Mutating a helical minibinder against ribosomal protein eL31

The target was eL31, a protein of the large ribosomal subunit from the archaeon Saccharolobus islandicus. The site was a stretch of β-sheet and its adjoining loops, where exposed aliphatic side chains lay among charged ones.

Target sequence: MKEKDNFEMVINLRKIKTGKRTGRSKRAVKFVRKIVARHFNADKVVIDPLLAKSISKNGNDKVVSKVRVVVSKVGEKIYLVRLAIKSR

Starting sequence of the 90-residue binder: HGKPLSDEEMDRMMAEMEREVFRAAREKGARGGYQAFRELMNERAKRIIKAAGDDEEALARQLRILADHFQRLREKLDRLIEELEREANQ

At the outset, the binder met this surface with helices 2 and 3. From helix 2, M41 and N42 covered target V74, G75 and E76, while I49 rested against target K44 and I78. From helix 3, L59, A60, L63 and F70 lay across target V46, P49 and V74, and R64, D68 and R74 formed salt bridges with target D48, R82 and D5, respectively.

All the structures and outcomes described here were computed predictions, and none was checked by experiment. Each step introduced one or two mutations into the best design so far, called the parent, and was judged against it.

1. K28→R + M41→R gave a design far superior to the starting one by the score. Binder position 28, in helix 1, made no lasting contact with the target as either residue. In helix 2, methionine 41 had lain against target V74 and G75. The arginine stayed on V74, ran alongside target K73 and formed a salt bridge with target D5. Its aliphatic stem and charged tip plausibly suited this boundary between nonpolar and acidic surface, despite the positive charge of K73 nearby. The contacts pointed to position 41, although this step could not divide the credit. Both mutations were carried forward.

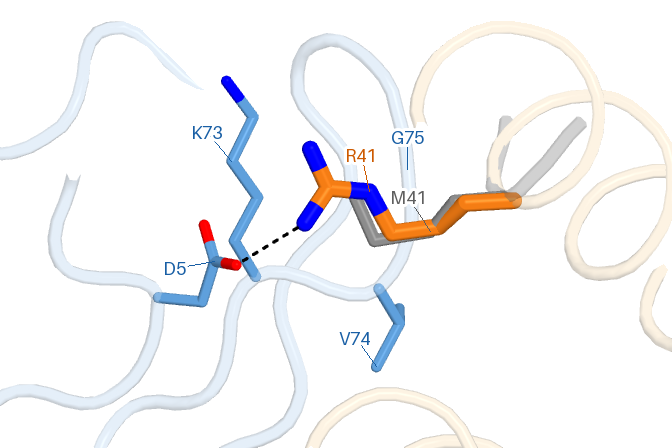
M41→R beside target D5, K73, V74 and G75, with the old side chain in gray, the new one in orange and the target's residues in blue. Each close-up shows one of several predicted models, with close polar atoms joined by dashes; the discussion ignores those that don't recur across predictions.

2. With K46→S + R64→Y, the design was markedly inferior, and the parent stood. Binder K46, in helix 2, had only grazed target I78, and the serine made no persistent contact. In helix 3, R64 had paired with target D48 and leaned on target L80 and R82, whereas the tyrosine retained only R82. A rigid aromatic ring may have fitted poorly against this part of the sheet. Serine, a weak helix former, could also have unsettled helix 2, so neither mutation could be blamed alone.

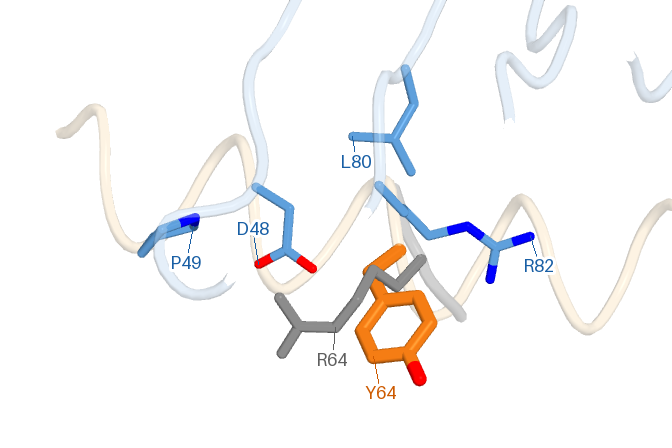
R64→Y with target D48, P49, L80 and R82.

3. A67→T was far inferior to the parent by the score and was discarded. This alanine in binder helix 3 had sat just within reach of target S72, V74, L80 and R82. Threonine pressed more firmly on V74 and L80, but contacts shifted elsewhere: among other changes, binder L63 came off target V74 and binder I49 came off target K44. A likely reading was that the helix ran too close to the sheet here to accept a β-branched side chain without disturbing its neighbours.

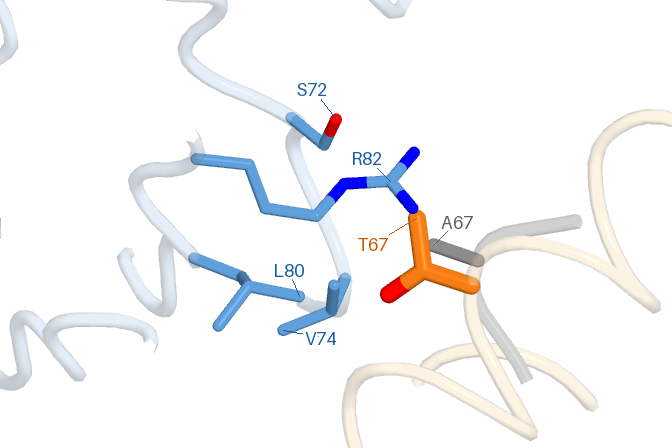
A67→T among target S72, V74, L80 and R82.

4. R64→A proved superior by the score and became part of the parent. The truncation removed the binder's salt bridge to target D48 and left only glancing contact with target L80 and R82, with nothing gained elsewhere. The arginine had lain against R82, another positive residue, so repulsion and the cost of ordering a long side chain may have outweighed the ion pair. Alanine would also have supported helix 3 while taking up little room.

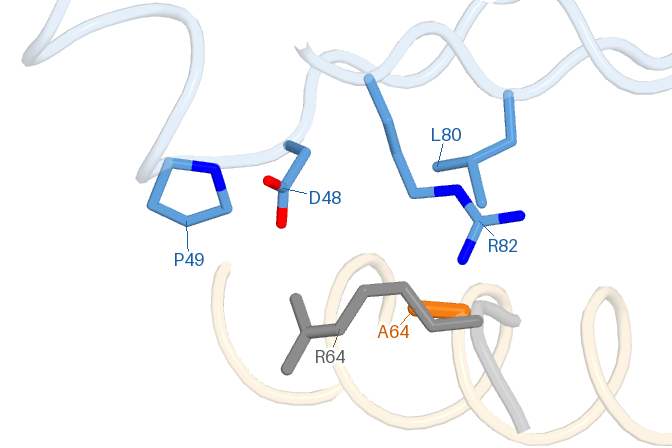
R64→A with target D48, P49, L80 and R82.

5. The score placed A60→W + L63→F as inferior to the parent, and neither was kept. In binder helix 3, alanine 60 had touched only target P49, while the tryptophan spread over V46, D48 and P49. Phenylalanine 63 met target V46 and V74, as the leucine had. Meanwhile binder L59, I49 and N42 lost their packing against target V46, I78 and E76, respectively. One or both rings appeared to have claimed space at the expense of the existing fit, including that of helix 2.

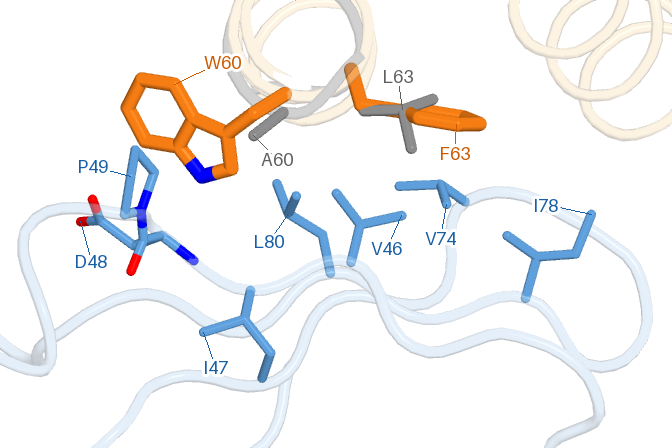
A60→W + L63→F with target V46, I47, D48, P49, V74, I78 and L80.

6. H69→E left the score essentially unchanged and was not adopted. Neither residue at this helix 3 position engaged the target consistently. Binder Q71 gained a hydrogen bond to target N6, and binder N42 settled against target G75, but these indirect changes brought no net benefit. The added negative charge was presumably too far from the interface to matter.

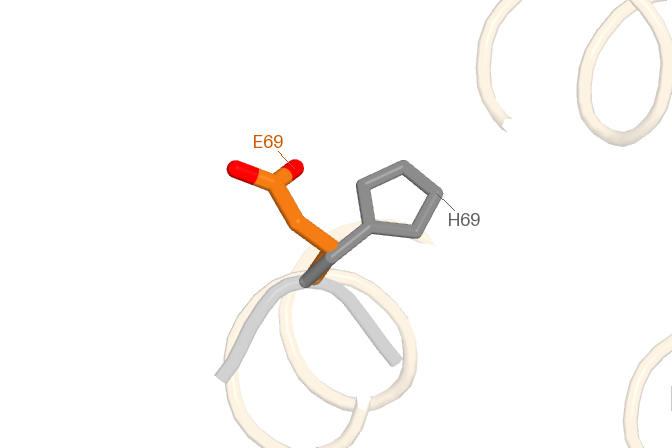
H69→E on the binder, with no target residue near enough to be drawn.

7. F37→L came out about level with the parent, which was retained. The phenylalanine, in binder helix 2, had just brushed target D5, and the leucine lost even that. Binder F70 shifted from target V74 to D5, binder A60 left target P49, and binder R41 gained a hydrogen bond to the backbone of target K73. The ring at position 37 therefore seemed dispensable.

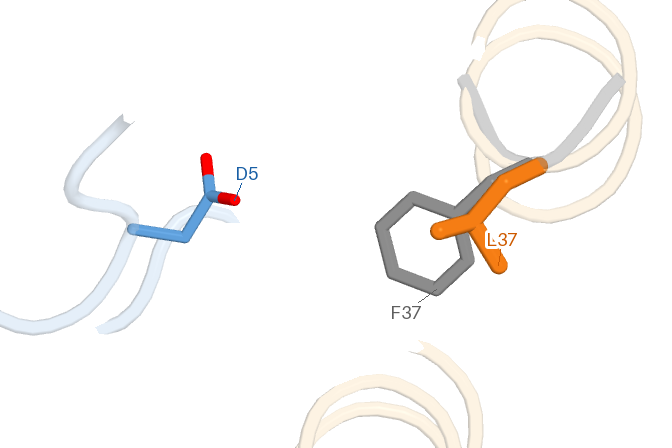
F37→L near target D5.

8. E82→Y was neither superior nor inferior by the score, so the glutamate stayed. In this comparison, neither side chain, late in binder helix 3, held a stable contact with the target. Binder Y34 picked up packing and a hydrogen bond with target K2, while binder L63 slipped off target V74. These changes may have cancelled out, or each may have been worth little.

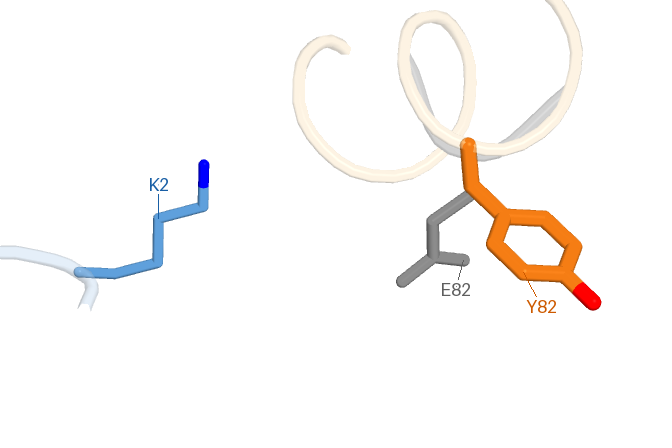
E82→Y near target K2.

9. R41→L produced a greatly inferior design and was rejected. Leucine could not replace the arginine's salt bridge to target D5, and it only skimmed target K73 and V74. Binder R74 also lost its bridge to D5, and binder F70 and A60 parted from target V74 and P49. Any relief from removing a positive charge beside K73 was evidently not enough. A short, branched, nonpolar residue probably could neither satisfy the polar groups here nor reach far enough to pack well.

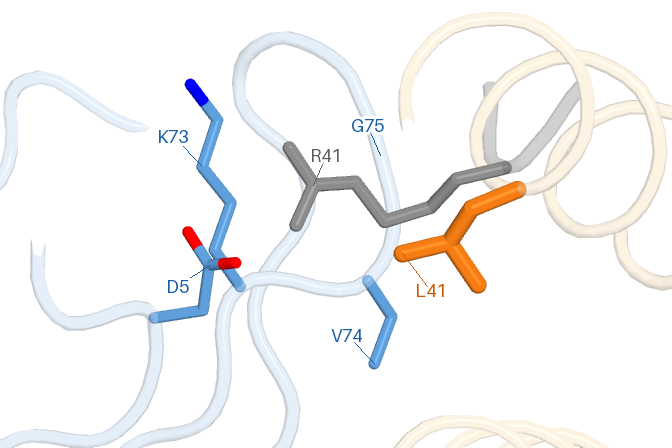
R41→L with target D5, K73, V74 and G75.

10. After L59→Q, the score was much the same, and the parent kept its leucine. This residue of binder helix 3 traded nonpolar contact with target V46 for a hydrogen bond to target K44. Elsewhere, binder R41 gained a salt bridge to target E3, and binder A45 met target V74 as L63 left it. Position 59 appeared to lie at the rim of the hydrophobic patch, where either kind of side chain could find a partner.

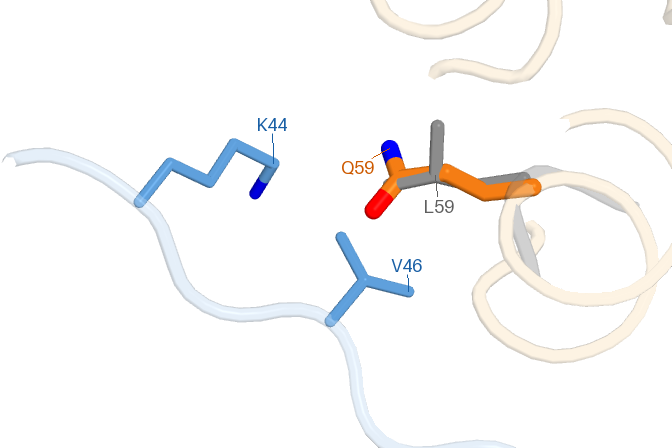
L59→Q with target K44 and V46.

11. R41→M, a return to the starting residue, was inferior by the score and was dropped. Methionine again lay on target V74 and G75, but target D5 lost its salt bridges to both binder R41 and R74. The penalty was smaller than with leucine, perhaps because the longer, flexible chain still packed properly. Since binder R28 remained in place, this step showed that arginine 41 had an advantage of its own over methionine.

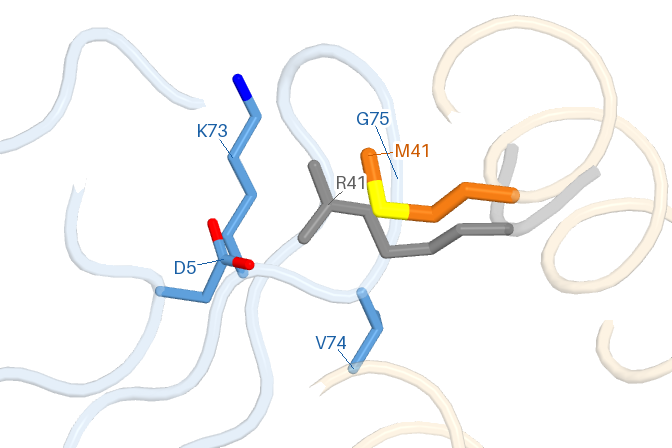
R41→M with target D5, K73, V74 and G75.

12. The pair N42→H + A64→R turned out inferior, leaving the parent as it was. In binder helix 2, histidine reproduced the asparagine's packing against target E76 and its hydrogen bond to that residue's backbone. Arginine 64 recovered the salt bridge to target D48 and again lay against target R82, while binder L63 lost target V74. The result agreed with the preference for alanine in step 4, though a cost from the histidine could not be excluded.

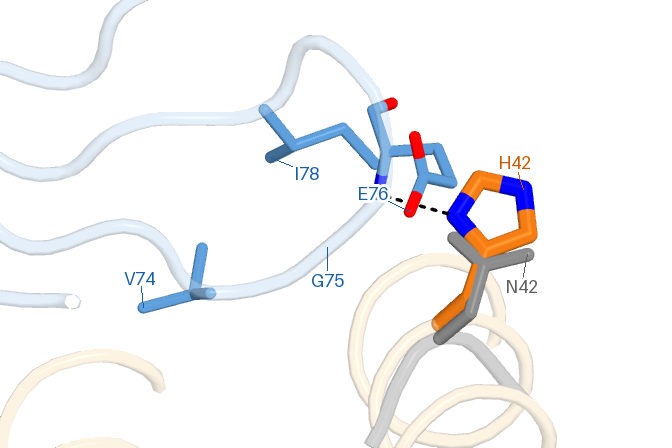
N42→H with target V74, G75, E76 and I78.

13. R41→Q was comparable to the parent by the score and did not replace it. Glutamine stayed against target V74 and hydrogen-bonded to the backbone of target K73, without bringing a like charge near that lysine. Target D5 lost its bridges to binder positions 41 and 74, as it had with leucine and methionine, but this time binder R38 paired with it. A charge at position 41 was thus not essential. A long side chain with a polar tip seemed sufficient, at least when another arginine could take up D5.

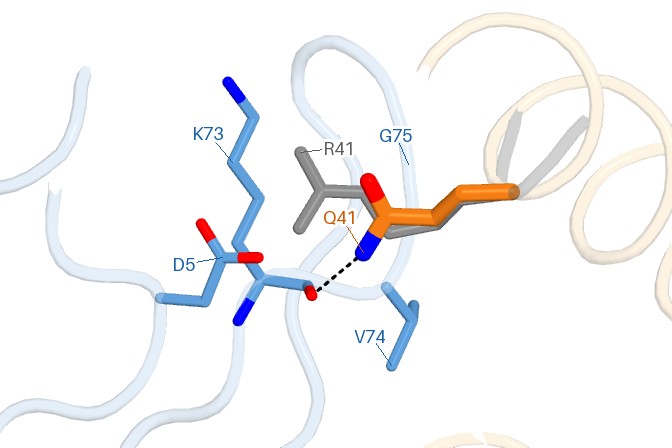
R41→Q with target D5, K73, V74 and G75.

14. L66→A was slightly superior by the score and was carried forward. Neither residue at this position in binder helix 3 made sustained contact with the target, and the only addition was binder N42 against target G75. That contact had also appeared in neutral and inferior designs, so the contacts did not explain the small gain. A subtle change in how the binder's helices sat together was one possibility.

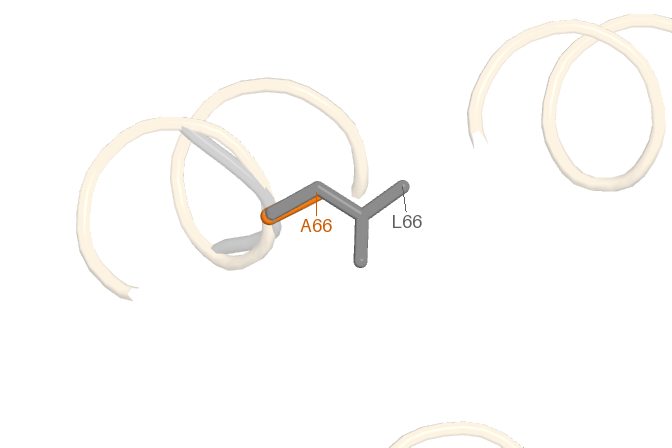
L66→A on the binder, with no target residue close enough to show.

15. D68→Y + F70→Q, both in binder helix 3, yielded a design inferior to the new parent and were set aside. Tyrosine 68 gave up the salt bridge to target R82 and found no regular partner. Glutamine 70 exchanged the ring's packing on target V74 for a hydrogen bond to the backbone of target K73. A salt bridge that the parent made between binder D78 and target K2 also disappeared. Lost ion pairs or reduced cover of V74 could have been responsible, and the two mutations could not be separated.

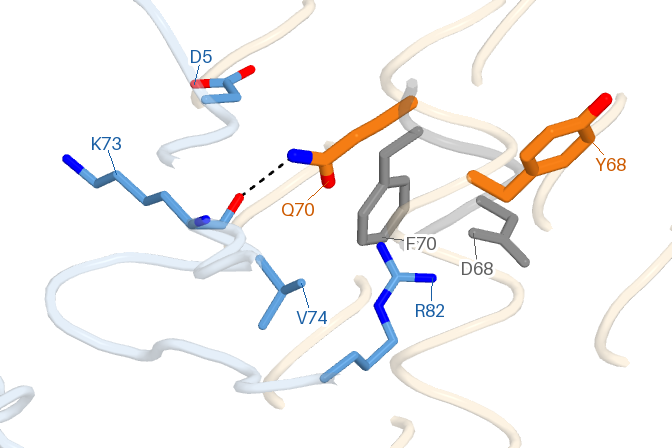
D68→Y + F70→Q with target D5, K73, V74 and R82.

16. D68→E was inferior by the score, and the aspartate was retained. Glutamate still paired with target R82, but farther along helix 3, binder D78 lost its bridge to target K2, and the hydrogen bond from binder R74 moved from the backbone of target E3 to that of K2. Accommodating one more methylene group may have nudged the helix relative to the target's N-terminal segment. Conserving the charge was not enough.

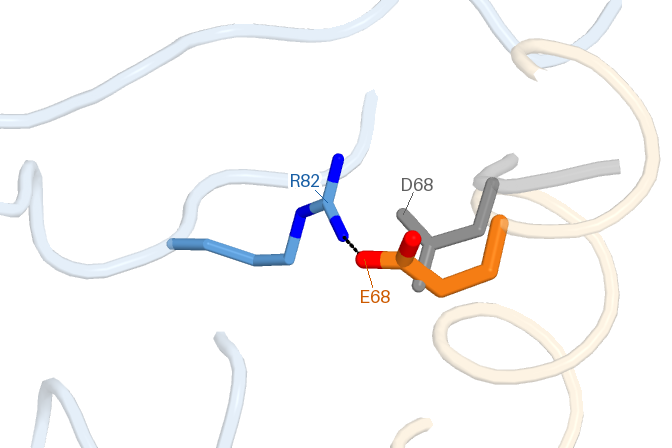
D68→E with target R82.

The best design overall came from step 14 and carried K28→R + M41→R + R64→A + L66→A. It was far superior to the starting design by the score, and its interface was predicted with confidence.

Final sequence: HGKPLSDEEMDRMMAEMEREVFRAARERGARGGYQAFRELRNERAKRIIKAAGDDEEALARQLAIAADHFQRLREKLDRLIEELEREANQ

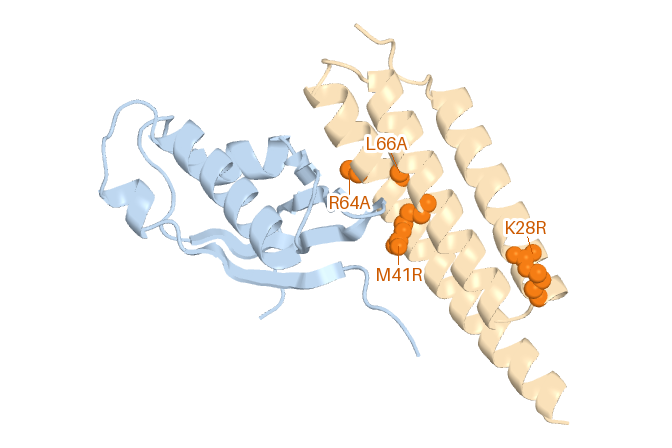
The final complex, with the target in pale blue, the binder in pale orange and the side chains that differ from the start as orange spheres.

The predictions favored a binder that lay close against the nonpolar patch around target V46, V74, I78 and L80, with polar partners around the edge. At binder position 41 they favored a long side chain with a polar tip: arginine covered target V74 while reaching D5 and the K73 backbone, and glutamine did about as well. They preferred alanine at binder positions 64 and 67, over target L80 and R82, and aspartate at 68, opposite R82. Binder I49, A60, L63 and F70 supplied nonpolar cover, and position 59 accepted leucine or glutamine. In the final model, binder N42 also bonded to the backbone of target E76, R74 paired with target D5, and D78 and E82 paired with target K2, although no step established these contacts as necessary.

The predictions disfavored leucine or methionine at binder position 41, threonine at 67 and a longer acid at 68. Aromatic residues at 60, 63, 64 and 68 appeared only in inferior designs, though always as part of a double mutation. Arginine at 64 was also disfavored despite its salt bridge, which suggested that on this surface an added contact was worth having only if the side chain also suited the space and charges around it.